Edits to a minibinder against a Rhodoblastus ArsR/SmtB family transcription factor

The target was an ArsR/SmtB family transcription factor from Rhodoblastus, possibly a single domain of the protein.

Target sequence: MDVKGLDIDLIDSAADEACDLIKALAHPARLRIVCALSGRECNVTALAEAAEVPISTISRHLALLRKDRIVKTRRSRQTVFYSLSGANVGKFVSTLAETFCAAAPPERQRRKA

The site centred on a helix running from target Ile55 to Lys67, which presented small side chains (Ser56, Ser59, Ala63), leucines and basic residues (Arg60, Arg66, Lys67). A neighbouring helix bearing Thr45 and Glu49 and strands bearing Arg75, Val80 and Tyr82 lay alongside. The binder, a helical protein of 81 residues, met this surface with its first two helices.

Starting binder sequence: SEEEEEEKEKELMEMMAVLLIDIDDEMEKKGLDKEFDKFHERFEREGFSKELLREVEAFVKKYGAYEEFREQFEDLFKAAQ

Here is the predicted structure of the unmutated complex.
């Protein structure tokens, strides 16, 4: 049972959960979608633009992300808003974005006024 | 104007995307998600059309799920007029 004070069943469960999340994000469109939702809420049109995913393509990926409970929805009149489903997903996505953006070699320095 | 036409097309595309996502969840529960994939593929290829919407509506009626989505279908047909 014990690996130096760790419950082996807990380690197995955490690995399975992490793997499921990684599998759900293992598509460029879905990764772009969740990164665009980091720290914000978007309707479908704004999300498609921010993620650079065509709106006609995005519906399938959002359905998959919702089924896996990675995104959630809030309706306001005729508009649906998407956001990340919880703090753990948000933390993982933020860490992923920091890792790739912070690790990317600067090809060009941009000045911001 | 051109800007108004683009905004209306964006609205129709958004409404259709949301409708397909909602229906897909129900089709998965019924074991019909693979049969429903053709509508996602056609929407990707062709965008919105009333013909596509009518075919989706017929599919949903065939499998007894129409009442859940009736208002969304009605809203989208009305917006497309």
């Amino acid at each position: 049972m014990d690996v130096k004070g760790l419950d082996i069943d807990l380690i197995d469960s955490a690995a399975d959960e992490a793997c499921d999340l990684i599998k759900a994000l293992a598509h460029p469109a879905r990764l772009r979608i969740v990164c665009a939702l980091s720290g914000r809420e978007c309707n479908v049109t704004a999300l498609a633009e921010a993620a650079e995913v065509p709106i006609s393509t995005i519906s399938r990926h959002l359905a998959l992300l919702r089924k896996d409970r990675i995104v959630k929805t809030r309706r306001s009149r005729q508009t649906v808003f998407y956001s990340l489903s919880g703090a753990n997903v948000g933390k993982f996505v933020s860490t992923l974005a920091e890792t790739f953006c912070a690790a990317a070699p600067p090809e060009r320095q941009r000045r911001k006024a | 104007s051109e800007e108004e036409e683009e905004e209306k097309e964006k609205e129709l595309m958004e409404m259709m995307a949301v409708l397909l996502i909602d229906i897909d969840d129900e089709m998965e529960k019924k074991g019909l998600d693979k049969e429903f994939d053709k509508f996602h593929e056609r929407f990707e290829r062709e965008g919105f059309s009333k013909e596509l919407l009518r075919e989706v509506e017929a599919f949903v009626k065939k499998y007894g799920a129409y009442e859940e989505f009736r208002e969304q279908f009605e809203d989208l047909f009305k917006a497309a007029q």

All structures and effects on binding described here were computational predictions, not measurements.

Step 1. For aspartate 75 to glutamate, predicted binding to the target was steady. Asp75, in the binder's fourth helix, had no consistent target contact, whereas the longer Glu75 reached a hydrogen bond with target Gln78. Such a peripheral bond probably gained little over bonding to water. The starting design remained the current lead.

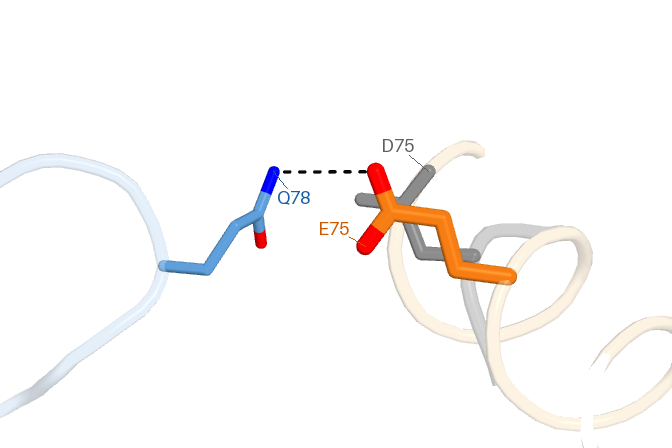
Aspartate 75 to glutamate beside target Gln78, with the old side chain gray, the new one orange and target residues blue, as in all close-ups. Each close-up shows one of several predicted models, with close polar atoms joined by dashes; the text follows the consensus of the predictions, so the two can differ.

Step 2. When histidine 40 to phenylalanine was introduced, predicted binding improved greatly. His40, in the second helix, had rested against target Ser59 and Arg60. Phe40 kept both contacts and added Ala63. A nonpolar ring probably suited the surface formed by these small residues and the arginine's hydrocarbon stem, and cost less to bury than histidine. This variant became the current lead.

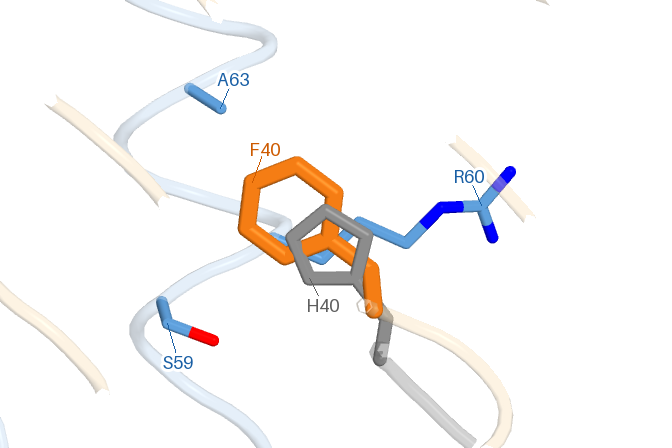
Histidine 40 to phenylalanine, with target Ser59, Arg60 and Ala63.

Step 3. Glutamate 28 to phenylalanine made modelled binding no different. Both side chains lay against target Lys67 from the first helix, so the ring found no new partner. Elsewhere, binder Asp24 gained packing against Lys67, while binder Lys10 lost its salt bridge to target Glu49. The edit was not kept.

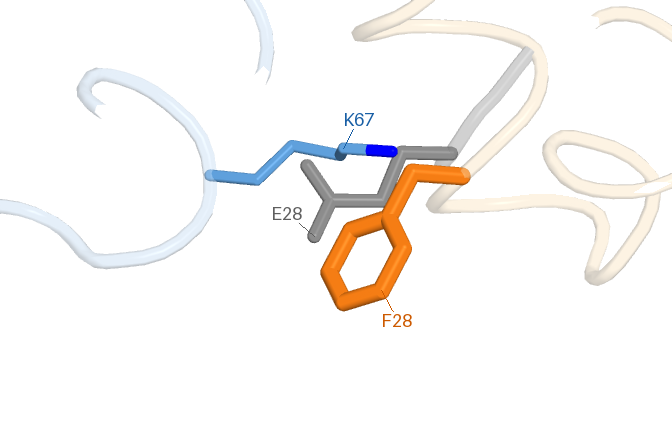
Glutamate 28 to phenylalanine, with target Lys67.

Step 4. All told, the variant combining lysine 10 to asparagine, alanine 17 to asparagine and glutamate 28 to glutamine was predicted to bind far more weakly. It could not be placed on the target with confidence, leaving its contacts unknown. In the current lead, Lys10 paired with target Glu49, Glu28 lay against Lys67, and Ala17 grazed Val44, Ile55 and Ser59. A larger, polar asparagine may have fitted poorly into the mostly nonpolar space at position 17, but no edit could be singled out. All three were discarded.

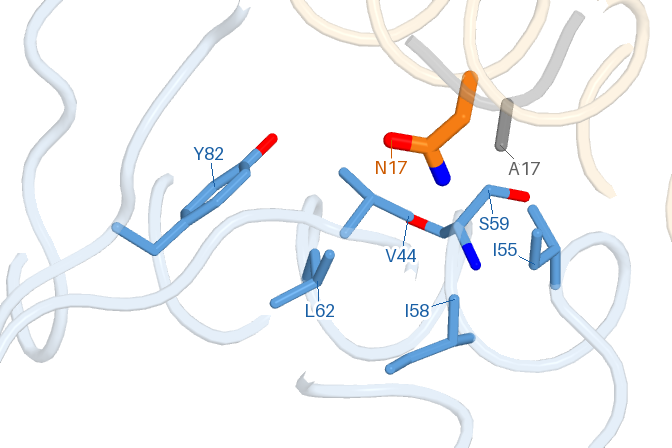
Alanine 17 to asparagine, with target Val44, Ile55, Ile58, Ser59, Leu62 and Tyr82.

Step 5. For methionine 13 to glutamine, aspartate 24 to tyrosine and glutamate 28 to phenylalanine together, computed binding was higher. Gln13 retained the methionine's contact with target Ile55 but not Ser56, and Phe28 again lay against Lys67. Asp24 had only brushed target Ala63, whereas Tyr24 packed against both Ala63 and Lys67. Binder Asp33 lost a salt bridge to Lys67. The tyrosine's broader coverage was a plausible source of the gain, since Phe28 alone had changed little, though this step did not isolate it. All three edits entered the current lead.

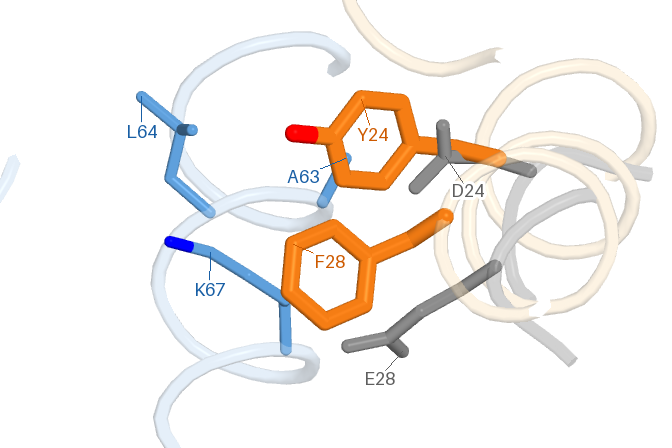
Aspartate 24 to tyrosine and glutamate 28 to phenylalanine, with target Ala63, Leu64 and Lys67.

Step 6. When glutamate 2 to proline was introduced, predicted binding held steady. Neither residue made a lasting target contact. Proline usually disrupts a helix but is tolerated in its first turn, which is where this position sat. The current lead was unchanged.

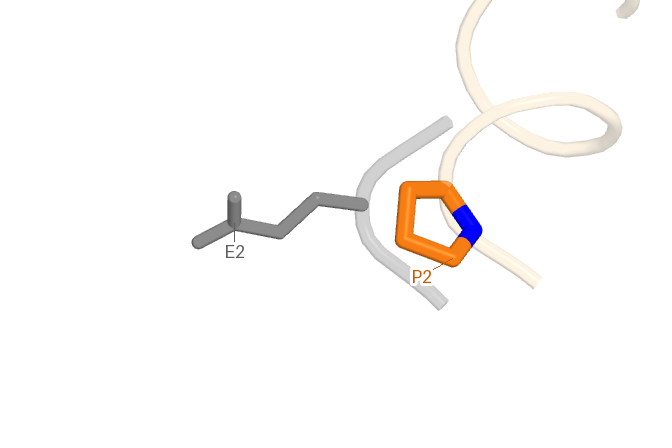
Glutamate 2 to proline, with no target residue near enough to be drawn.

Step 7. Phenylalanine 28 to aspartate made expected binding no different. Asp28 stayed against target Lys67 and added a salt bridge to it, while binder Lys10 picked up contact with target Thr45. An acid and an aromatic ring thus served about equally well, suggesting an exposed position with little preference. Phe28 was retained.

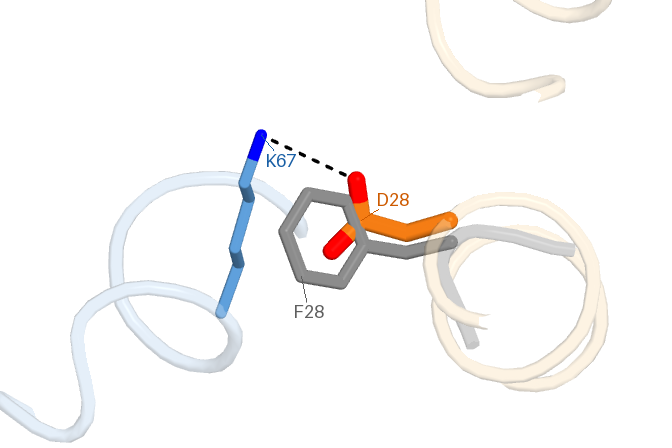
Phenylalanine 28 to aspartate, with target Lys67.

Step 8. The tyrosine 24 to glutamine variant was predicted to bind the target far more weakly. Gln24 still touched target Ala63 but no longer packed against Lys67. As a lone edit, it showed that the tyrosine mattered in the current lead. A broad ring could probably cover both the alanine's methyl group and the lysine's hydrocarbon chain, as a narrow, polar side chain could not. Tyr24 stayed.

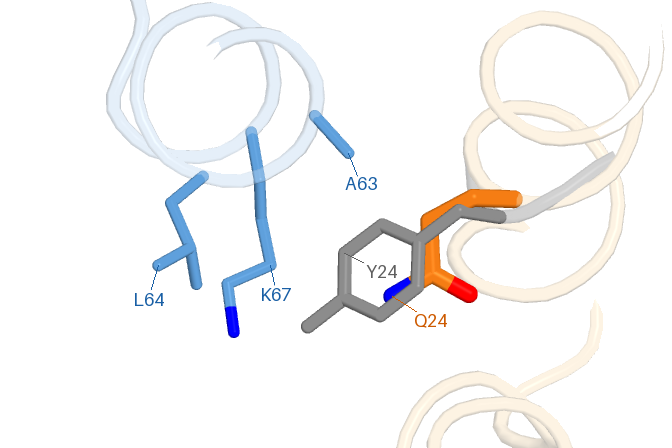
Tyrosine 24 to glutamine, with target Ala63, Leu64 and Lys67.

Step 9. For lysine 10 to leucine, phenylalanine 43 to tyrosine and glutamate 44 to tyrosine together, modelled binding was much lower. Leu10 gave up the salt bridge to target Glu49 and merely skimmed Ile55. Phe43 had packed against target Ser56 and Ser59, but Tyr43 only brushed Ser59. Tyr44 replaced the glutamate's contact with target Thr57 and salt bridge to Arg60 with no consistent contact. The losses spanned both binder helices and could not be apportioned among the edits. None was kept.

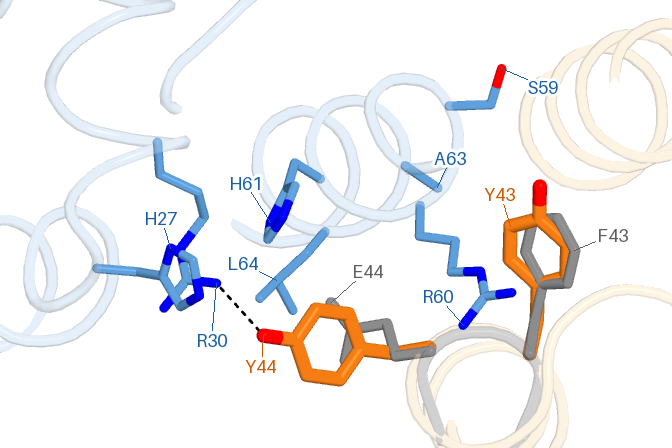
Glutamate 44 to tyrosine and phenylalanine 43 to tyrosine, with the old binder laid onto the new pose and target residues including Ser59, Arg60, His61, Ala63 and Leu64.

Step 10. When aspartate 75 to leucine was introduced, computed binding held steady. The aspartate had grazed target Gln78, and the leucine made no regular contact. Together with step 1, this suggested that the position lay outside the working interface. The edit was dropped.

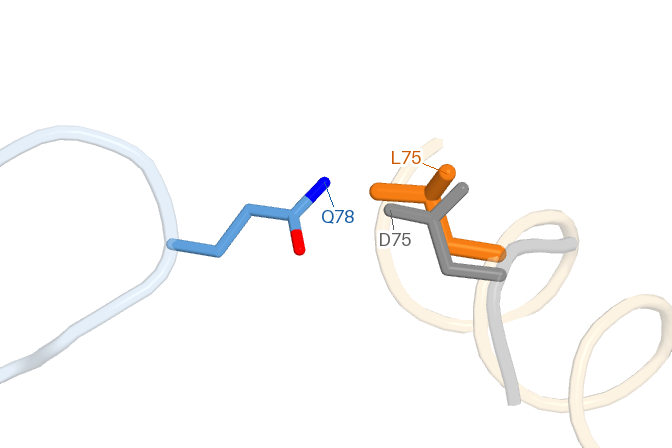
Aspartate 75 to leucine, with target Gln78.

Step 11. Phenylalanine 40 to tyrosine with phenylalanine 43 to isoleucine made predicted binding weaker. Tyr40 still lay against target Ser59 and Arg60 and formed a hydrogen bond to Ser59, but lost Ala63. Ile43 held target Ser56 and lost Ser59. Elsewhere, the backbone of binder Ala17 gained a hydrogen bond to Ser59, binder Phe48 reached Ser56, and binder Glu44 left Thr57. The new contacts apparently did not offset the lost packing, although either edit could have been responsible. Both phenylalanines were retained.

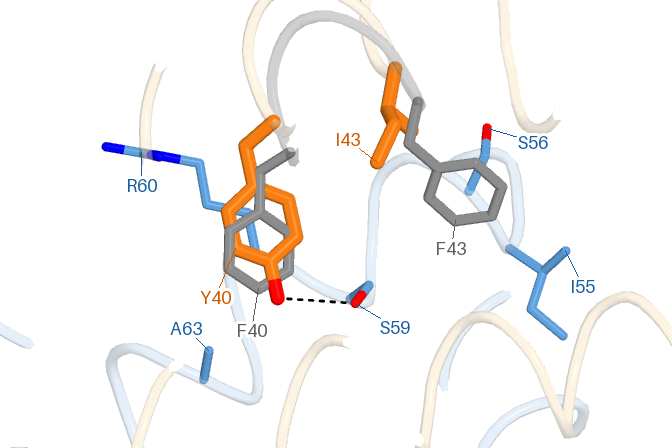
Phenylalanine 40 to tyrosine and phenylalanine 43 to isoleucine, with target Ile55, Ser56, Ser59, Arg60 and Ala63.

Step 12. All told, the variant with glutamate 14 to serine and phenylalanine 43 to histidine was expected to bind more weakly. The short Ser14 lost the glutamate's hydrogen bond to target Thr45 and only grazed Val44, Thr45 and Ile55. His43 kept target Ser56 but not Ser59. Binder Tyr24 gained contact with target Leu64, and binder Glu44 a hydrogen bond to Thr57. Shorter reach at position 14, a more polar ring at 43, or both could explain the decline. Neither edit was carried forward.

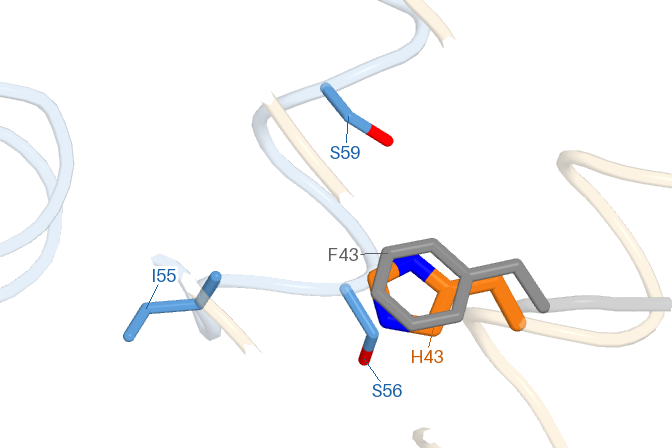
Phenylalanine 43 to histidine, with target Ile55, Ser56 and Ser59.

Step 13. For phenylalanine 40 to threonine, predicted binding was far lower. The ring had covered target Ser59, Arg60 and Ala63, whereas Thr40 scarcely reached Arg60. Binder Asp25 also lost its salt bridge to target Arg66, while binder Glu14 gained packing on Ile55 and Glu44 a backbone hydrogen bond with Ser56. With step 2, this suggested that the position needed both bulk and a nonpolar face. Phe40 stayed.

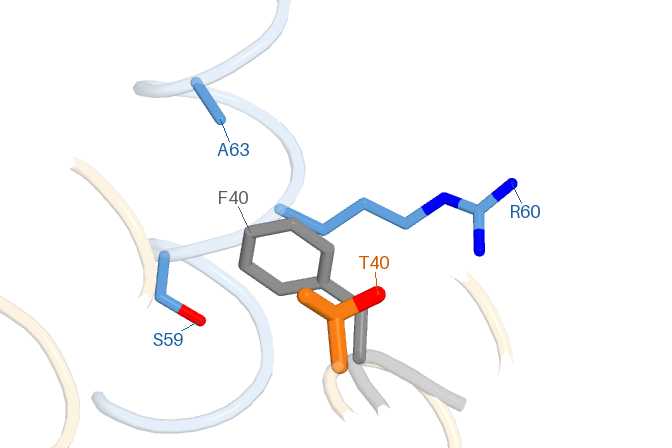
Phenylalanine 40 to threonine, with target Ser59, Arg60 and Ala63.

Step 14. When isoleucine 21 to threonine and phenylalanine 28 to methionine were introduced, modelled binding declined. Ile21, in the first helix, had packed against target Ser59, Leu62, Ala63 and Tyr82. Thr21 lost Leu62 and Tyr82, though it gained a backbone hydrogen bond with Arg66. Met28 preserved the contact with target Lys67. Since position 28 had tolerated other edits, a hydroxyl group in the largely nonpolar patch at position 21 was the likelier cause. The current lead stood.

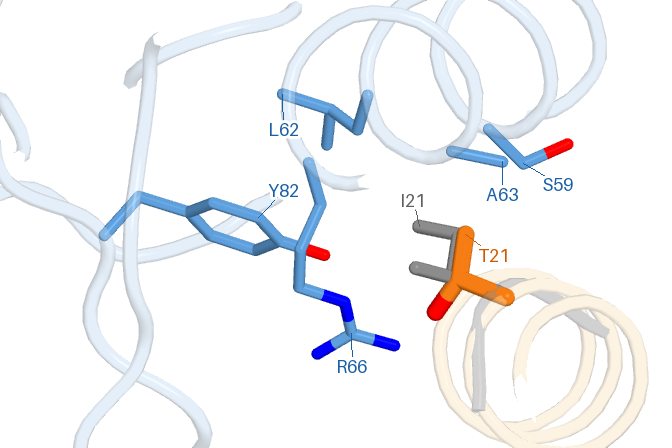
Isoleucine 21 to threonine, with target Ser59, Leu62, Ala63, Arg66 and Tyr82.

Step 15. Isoleucine 21 to valine with aspartate 25 to glutamine made computed binding stronger. Val21 lost target Tyr82 but, unlike the similarly sized threonine, kept Leu62 along with Ser59 and Ala63. Gln25 still lay against target Arg66, exchanging the aspartate's salt bridge for hydrogen bonds to the backbone of Ala63 and Lys67. Its amide can donate hydrogen bonds, which may have suited the carbonyl groups near the end of the target helix. The two contributions were not separated, and both edits entered the current lead.

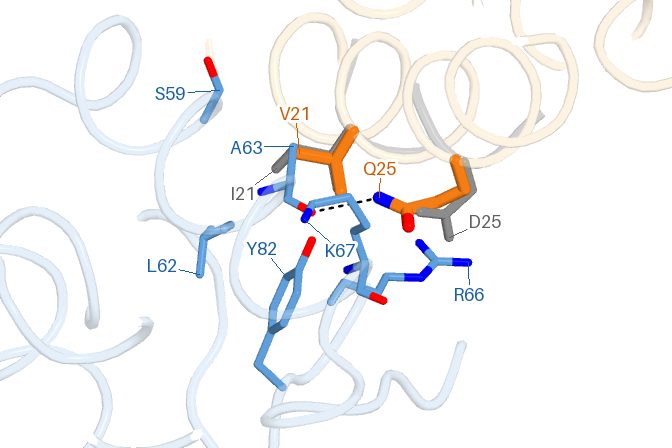
Isoleucine 21 to valine and aspartate 25 to glutamine, with target Ser59, Leu62, Ala63, Arg66, Lys67 and Tyr82.

Step 16. The variant combining phenylalanine 28 to histidine, glutamate 41 to aspartate and glutamine 72 to methionine was predicted to bind no differently. His28 remained against target Lys67, and Met72, like the glutamine, only brushed target Arg75. Asp41 turned a marginal contact with target Arg60 into a salt bridge. Binder Glu44 also paired with Arg60, while binder Asp37 lost its packing there. Extra acidic partners for this already paired arginine seemed to add little. The edits were not adopted.

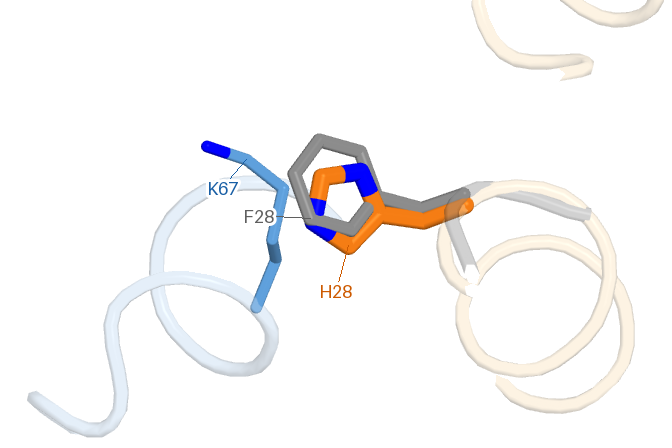
Phenylalanine 28 to histidine, with target Lys67.

The best design overall came from step 15 and carried Gln13, Val21, Tyr24, Gln25, Phe28 and Phe40 as its changes. It had a confidently modelled interface and was predicted to bind far more strongly than the starting design.

Final binder sequence: SEEEEEEKEKELQEMMAVLLVDIYQEMFKKGLDKEFDKFFERFEREGFSKELLREVEAFVKKYGAYEEFREQFEDLFKAAQ

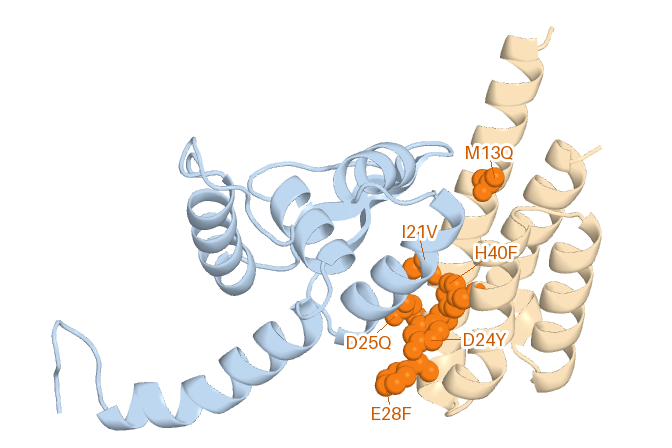
The final complex, with the target pale blue, the binder pale orange and side chains differing from the start as orange spheres.

The predictions favored covering the target's central helix with broad side chains. The clearest preferences were phenylalanine at binder position 40, over target Ser59, Arg60 and Ala63, and tyrosine at 24, over Ala63, Leu64 and Lys67. Evidence from combined edits also favored a branched nonpolar residue at 21 against target Leu62, glutamine at 25 near the target backbone, and phenylalanine at 43 over Ser56 and Ser59. Around this core, binder Glu14 bonded to target Thr45, Asp22 paired with Arg66 and Arg75, and Asp37 paired with Arg60.

Binder positions 2, 28 and 75 tolerated the substitutions tried, and added peripheral salt bridges or hydrogen bonds brought no clear predicted gain. The predictions argued most firmly against smaller, polar replacements for the rings at 24 and 40, and more tentatively against polar residues at 17 and 21 or replacing Lys10, Glu14, Phe43 or Glu44.